Biochemist: A lone proline stands out among the many valines, alanines and threonines of the site on our target, a fimbrial protein from Enterobacterales.

The target sequence is: MKYSKYLLATAIVATFGVGIAQAASNGTVNFTGQVLDKTCDITIDGNASPATVVLKAVDKSQLSVVGATAKRTSFNIELSNCTGSADVTNAAAFFENSSTVDPIGYRLNNTATGDTAATNVQLQLIDAPTGNAIKVGSPEQHTSSTTYDLTSGTATLPYAVEYYATGAATAGLVASSVNFTINYF

The starting minibinder, 88 residues long, is: QNGPFPMNMIVIYQAPEPDPNASPEGLEKDEKAFKKFVKDLQKSLNKMAKGVKNKKQQKKVTKAINKFVVKSMKKFMKKLEKARRARR

Folding the sequences together gives this model.
Amino acid sequence: MKYSKYLLATAIVATFGVGIAQAASNGTVNFTGQVLDKTCDITIDGNASPATVVLKAVDKSQLSVVGATAKRTSFNIELSNCTGSADVTNAAAFFENSSTVDPIGYRLNNTATGDTAATNVQLQLIDAPTGNAIKVGSPEQHTSSTTYDLTSGTATLPYAVEYYATGAATAGLVASSVNFTINYF
Amino acid sequence: QNGPFPMNMIVIYQAPEPDPNASPEGLEKDEKAFKKFVKDLQKSLNKMAKGVKNKKQQKKVTKAINKFVVKSMKKFMKKLEKARRARR
Repeated sequence: MKYSKYLLATAIVATFGVGIAQAASNGTVNFTGQVLDKTCDITIDGNASPATVVLKAVDKSQLSVVGATAKRTSFNIELSNCTGSADVTNAAAFFENSSTVDPIGYRLNNTATGDTAATNVQLQLIDAPTGNAIKVGSPEQHTSSTTYDLTSGTATLPYAVEYYATGAATAGLVASSVNFTINYF
Repeated sequence: QNGPFPMNMIVIYQAPEPDPNASPEGLEKDEKAFKKFVKDLQKSLNKMAKGVKNKKQQKKVTKAINKFVVKSMKKFMKKLEKARRARR
């Protein structure tokens, strides 16, 4: 009885400390990408926005259970003709939240509709050097993304996209889109 | 020129290709399905472009989306004609 009250009081103090730290950090993450005086020309696999990444067809048997992935397809975001502060030496893409983003899984929803649309499938973005999934729309990208050296005035930012099963996928059409900005460090 | 634009956009899709072994009826079904797919994609992309507050930039983005749709349709129709010729 006495030891359990002692332990409960200790746990409460630790919980308050964590909660307070969490509240203090939220404001700074939301504005990181908007203030820098650094700009580059941006292409995606040599194309101006809107650019395309084309996935090969997948057999639904490769997407039969939650979490199955297939047809990982590389793309590069290329930065060139960079101007602005020489103190900014690194860059990464920040993949933006939008209506195409699943806010729970941080993946891209299939925006194809109707009887011809595939179901139980999303598109997952990949940080190419690590192979880790990118949480599209999450501020965690500010700290978890690989950054790329920009000091030469150019950089190549490698990523990938793949099918991701949210259940037993059905055959059909798949399309989505993602917006991005460049974070400069 | 794309960087200061709020619409750095990547469109990701699996493009249906005509089945070169399909019957003429199957190829006609493939064409119909692809035309619907592209039309629906264009509508979705134009809806997102309406979120661009700058009217001049919105017009540029919409124009770029329309060019993308036209090019995608041309690529599909070229492959479809190739499949139809293989049956003649």

Structural biologist: Every structure and binding outcome here is computed rather than measured. Each mutant changes the binder and is compared with its parent, the best design so far.

Biochemist: How does P6S+Y13I+F68Y bind compared with the starting design?

Structural biologist: It is predicted to bind about the same, so the parent stays. The changes sit in a loop, the first strand and the second helix, respectively. Neither design has a reliable placement on the target, leaving no contacts to interpret.

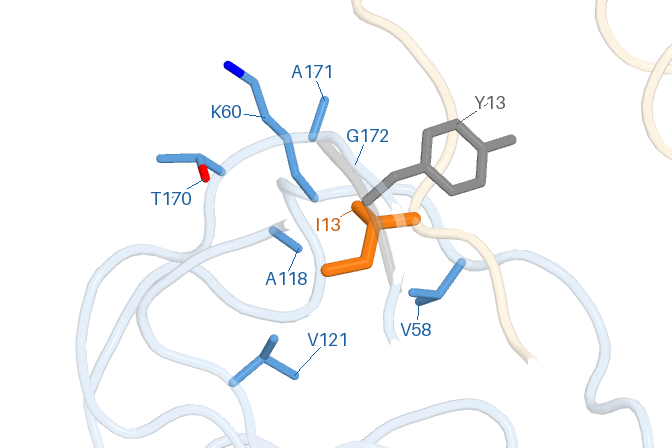
Y13I, with the old binder laid onto the new pose, shows the old side chain in gray, the new in orange, and target residues including Val58, Lys60 and Val121 in blue. Here and below, any dashes link polar atoms that lie close in one sampled model; only those that persist from model to model count as bonds in the text.

Biochemist: Does N46L+A64K tend to improve or spoil binding?

Structural biologist: It improves predicted binding and becomes the parent. The binder now adopts a defined position, with its Lys64, in the second helix, against target Pro50. Lysine's long hydrocarbon stem may suit that ring. Binder Leu46, in the first helix, makes no consistent contact, but neither change is tested alone.

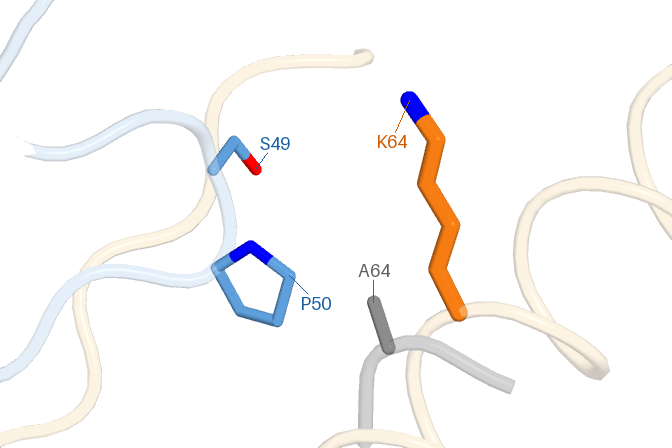
A64K is shown with target Ser49 and Pro50.

Biochemist: Tell me plainly whether M9I helps or harms.

Structural biologist: It helps greatly in the prediction and is carried forward. Either residue in this strand position rests on target Pro50 and uses its backbone to hydrogen-bond with target Ser49 and Ala51. Elsewhere, binder Asn8 gains a backbone hydrogen bond to target Asn179, while binder Lys36 and Asp40 meet target Thr113. Isoleucine's beta branching favors strands and may steady this one.

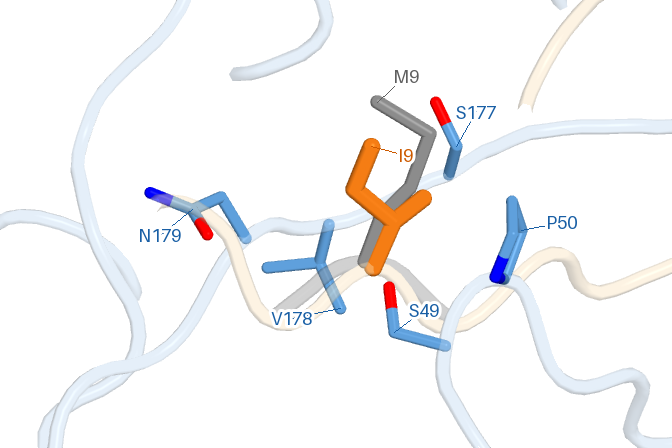
M9I is shown with target Ser49, Pro50 and Ser177 through Asn179.

Biochemist: Gain, loss or no change from I9M+S23T+E81K?

Structural biologist: A large predicted loss, so the parent stands. Binder Met9 keeps the local contacts, but binder Asn8 loses its bond to target Asn179. The loop and helix changes at 23 and 81 lie off the interface. Undoing the previous change is a plausible cause in this background.

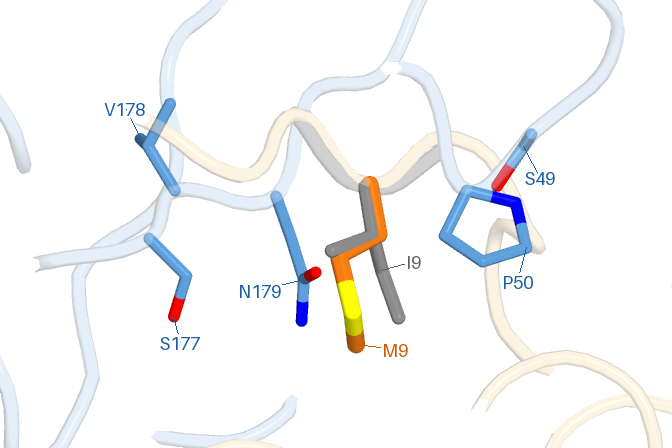
I9M is shown with target Ser49, Pro50 and Ser177 through Asn179.

Biochemist: Is L45H likely to make the binder stickier?

Structural biologist: No, it is predicted to be far less sticky and is dropped. Binder Leu45, in the first helix, only grazes target Ser177, yet histidine leaves no dependable docking. That faint contact hardly explains it; perhaps leucine also supports the binder's own fold.

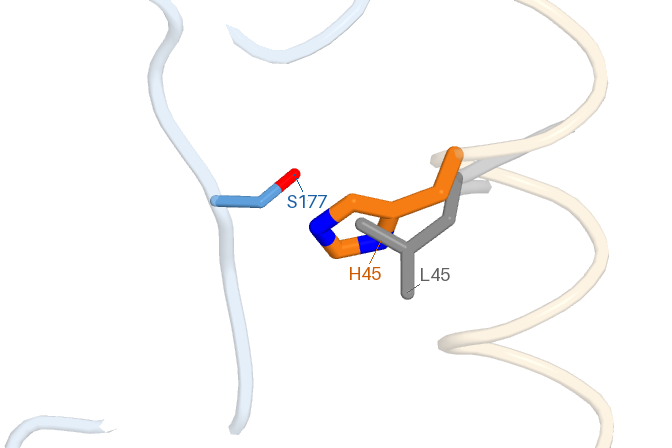
L45H is laid onto the parent's pose, with target Ser177.

Biochemist: How does I9F+Q14H bind compared with the parent?

Structural biologist: Far more weakly, by prediction, so it is discarded. In the parent's strand, Ile9 lies against target Pro50, while Gln14 touches target Ala57 and pairs its backbone with target Val174. The mutant cannot be placed with confidence. Either new ring might disturb the strand's fit.

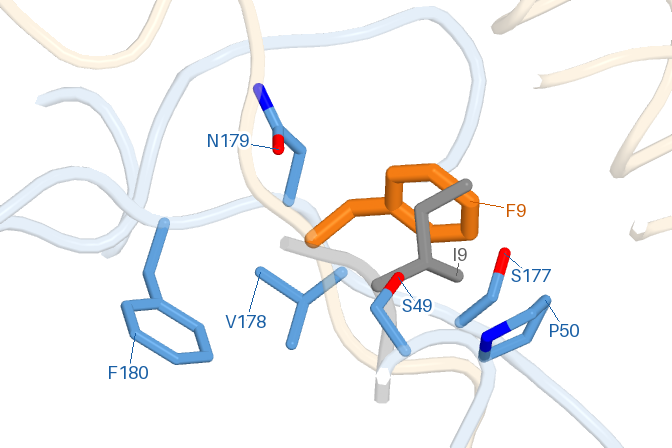
I9F is laid onto the parent's pose, with target Ser49, Pro50 and Ser177 through Phe180.

Biochemist: Does I12W tend to improve binding or spoil it?

Structural biologist: It spoils modelled binding badly and is not kept. Binder Ile12 points from the strand into a hydrophobic cluster of target Leu55, Leu123 and Val161. With tryptophan, no convincing complex forms, probably because its double ring is too bulky there.

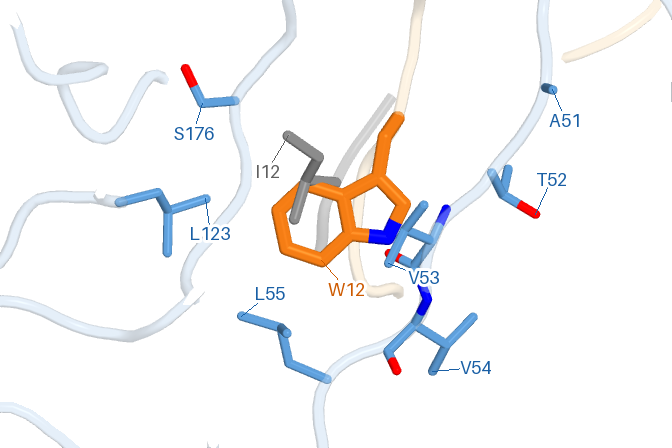
I12W is laid onto the parent's pose, with target residues including Val53, Leu55, Leu123 and Ser176.

Biochemist: Plainly, does I9L+I12F+K36N help or harm?

Structural biologist: It harms predicted binding severely, and the parent stays. Binder Leu9 preserves isoleucine's contacts. Binder Phe12 keeps the old neighbors and reaches others, including target Phe75 and Leu108, so touching more need not mean fitting better. In the first helix, Asn36 loses lysine's hydrogen bond and packing with target Thr113. That loss, crowding at 12 or a less steady strand could each contribute.

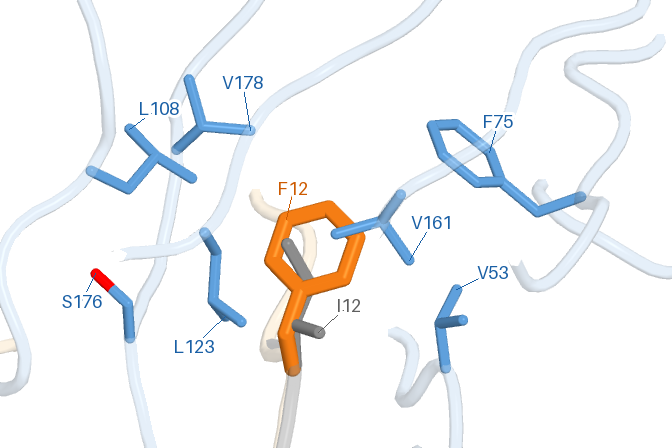
I12F is shown with target residues including Phe75, Leu108, Leu123 and Val161.

Biochemist: Is M48N a gain, a loss or neither?

Structural biologist: A large computed loss, so it is set aside. Binder Met48, in the first helix, lies across target Ser177, Val178 and Asn179, whereas the shorter, polar asparagine holds no lasting contact. The binder shifts, and its Met7, Asn8 and Lys36 lose contacts too. Methionine may brace this parent's arrangement.

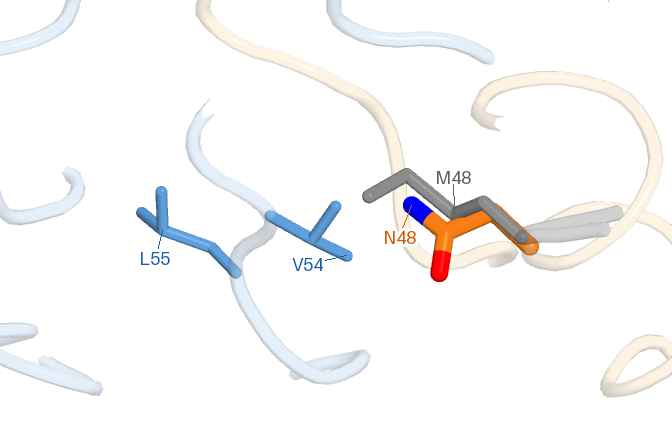
M48N is shown with target Val54 and Leu55, the old binder laid onto the new pose.

Biochemist: Is N8V+Y13L+Q14G likely to be stickier?

Structural biologist: No, it is expected to be much less sticky, and the parent remains. Binder Asn8, in the loop before the strand, hydrogen-bonds with target Asn179 and Phe180. Binder Tyr13 covers target Thr52, Val54 and Ala175, and binder Gln14 meets target Ala57. The mutant has no trustworthy placement. Glycine may loosen the strand, but the changes cannot be disentangled.

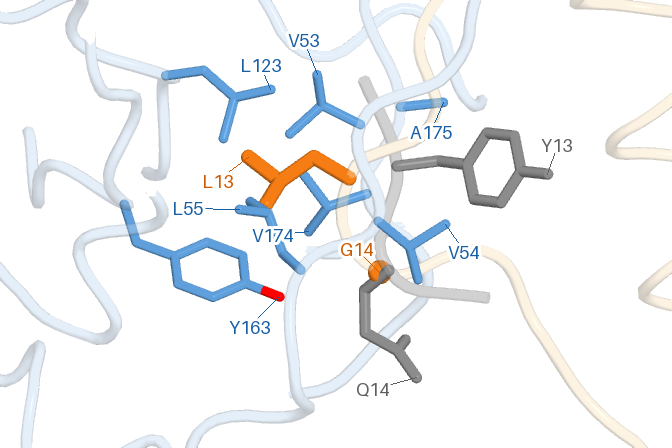
Y13L+Q14G is laid onto the parent's pose, with target residues including Val54, Tyr163 and Ala175.

Biochemist: How does N8Q compare with the parent?

Structural biologist: It is predicted to bind far more weakly and is rejected. Binder Asn8 nestles against target Phe180 and hydrogen-bonds to its backbone. Glutamine offers the same amide one carbon farther out, yet the docking becomes uncertain, suggesting that reach matters here.

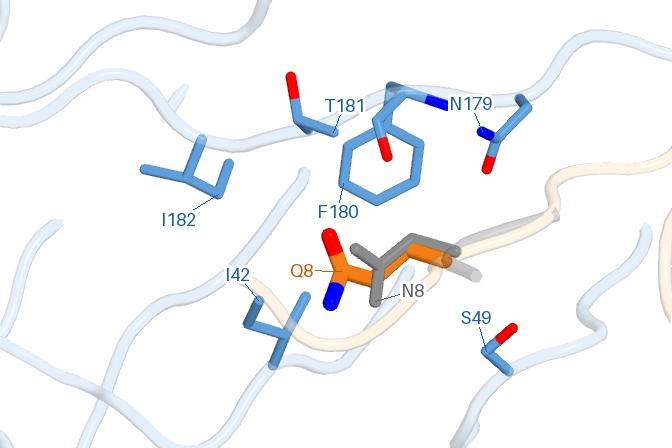
N8Q is shown with target residues including Ile42, Asn179 and Phe180.

Biochemist: Would M7R tend to improve or spoil binding?

Structural biologist: It spoils predicted binding by a wide margin, so methionine stays. This loop residue leans on target Asn179 and bonds through its backbone to target Ser49. Arginine leaves the binder without a clear position; its charge may be hard to accommodate there.

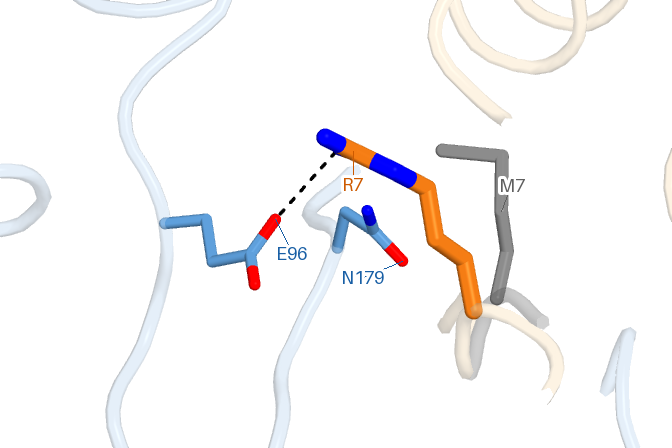
M7R is shown with target Glu96 and Asn179.

Biochemist: Tell me whether I9M+Y13I+Q58M helps or harms.

Structural biologist: It helps greatly, as modelled, and becomes the parent. Binder Met9 keeps its contacts and adds target Asn179, which Met58 in the binder's second helix now brushes. Binder Ile13 retains the backbone pairing and the packing on target Thr52 and Val54, but gives up Ala175. The binder shifts: its Gln14 gains packing with target Tyr163 and Val174 and a hydrogen bond to that tyrosine, while its Met7 and Asn8 lose some contacts.

Isoleucine may seat the strand better, but no change earns sole credit. Both I9M and Y13I appear in earlier discarded mutants, so context seems to matter.

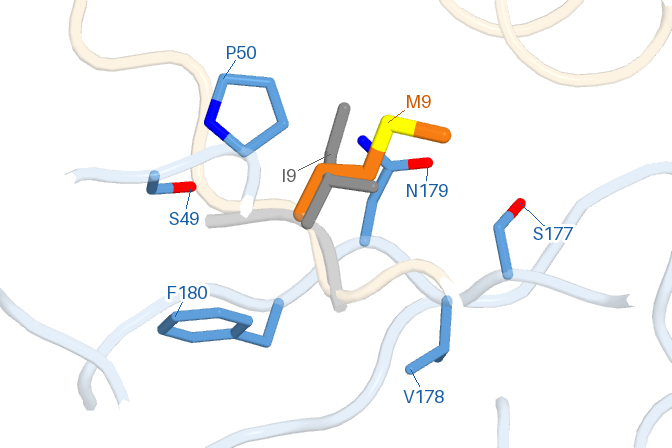
I9M is shown with target Ser49, Pro50 and Ser177 through Phe180.

Biochemist: Gain, loss or no change from A22E?

Structural biologist: Essentially no predicted change, so the parent is retained. Neither alanine nor glutamate engages the target from this loop, which probably explains the tolerance for charge.

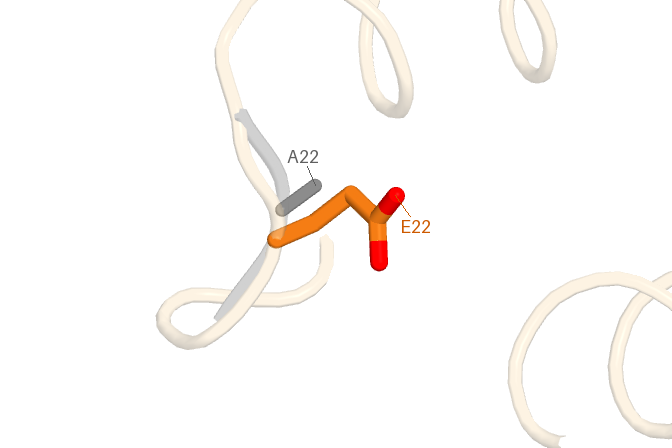
A22E is shown with no target residue near enough to draw.

Biochemist: Is T62S+N66D likely to make it stickier?

Structural biologist: No, predicted binding is about level, and the changes are not adopted. In the second helix, Ser62 keeps the hydrogen bond to target Asn179, while Asp66 still bonds to target Ser177 and touches target Thr111. These similar polar groups seem to do the same jobs. Binder Asn8 and Met58 gain contact with target Asn179 without evident benefit.

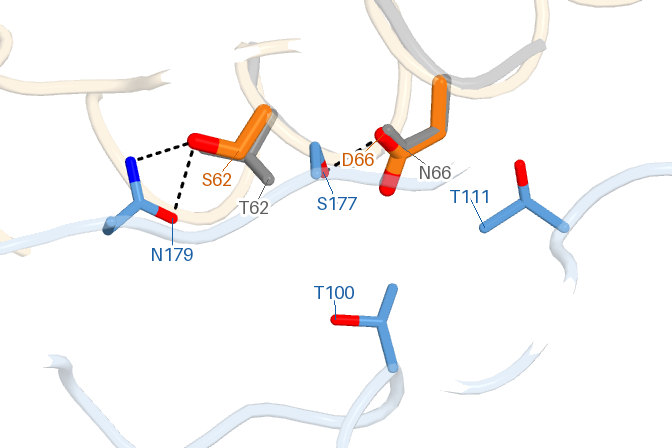
T62S+N66D is shown with target Thr100, Thr111, Ser177 and Asn179.

Biochemist: How does L45K bind relative to the parent?

Structural biologist: Far more weakly in the prediction, so leucine stays. In this parent, Leu45 rests on target Pro50, and with lysine the binder finds no assured position. Together with the histidine mutant, this suggests a need for a nonpolar side chain, whether for the interface or the fold.

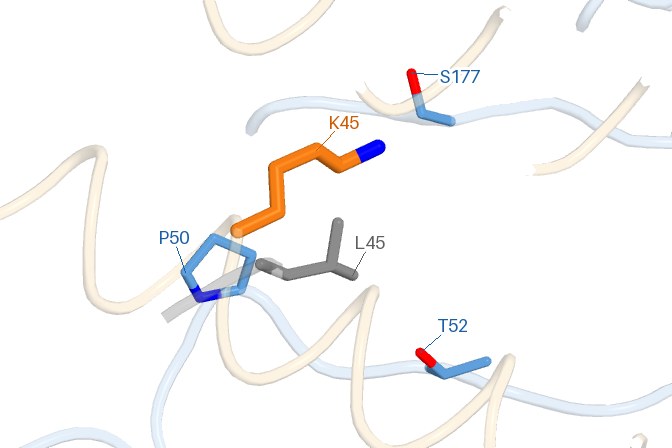
L45K is laid onto the parent's pose, with target Pro50, Thr52 and Ser177.

Biochemist: Which design is best overall?

Structural biologist: The one carrying Y13I+N46L+Q58M+A64K relative to the start, with position 9 back to methionine. Its predicted binding is far better than the start's, and its interface is confidently modelled.

Its sequence is: QNGPFPMNMIVIIQAPEPDPNASPEGLEKDEKAFKKFVKDLQKSLLKMAKGVKNKKQMKKVTKKINKFVVKSMKKFMKKLEKARRARR

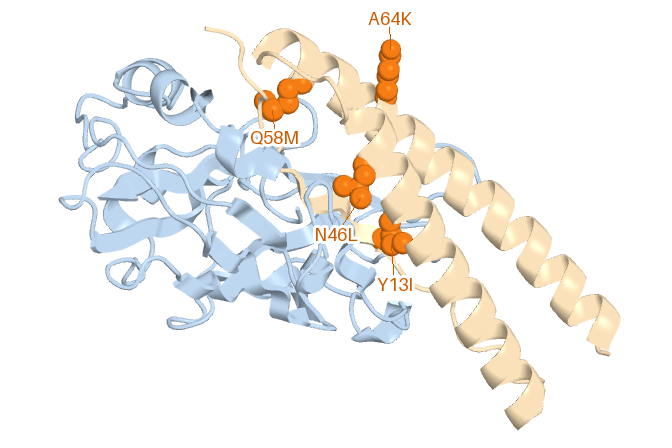
The whole final complex shows the target in pale blue and the binder in pale orange, with side chains that differ from the start as orange spheres.

Biochemist: What does this target want from a binder?

Structural biologist: The predictions favor a strand that pairs its backbone on both sides, with target Ala51 through Leu55 and Val174 through Phe180. Binder Ile10 supplies hydrophobic packing against target Ile44, Val53, Phe75 and Phe180, and binder Ile12 against target Leu55, Leu123 and Val161. Around them, the favored binder has Met7, the short amide of Asn8, Ile13, and Gln14 reaching target Tyr163. Position 9 takes isoleucine or methionine, depending on context.

From the helices, the predictions favor nonpolar Leu45 against target Pro50, Gln42 hydrogen-bonding around target Thr52, and small polar groups at 62 and 66 for target Asn179 and Ser177. They argue against tryptophan at binder position 12, glutamine at 8, arginine at 7, histidine or lysine at 45, and asparagine at 48. Phenylalanine at 9 or 12 and replacements for Gln14 also look unfavorable, though that evidence comes only from combined changes.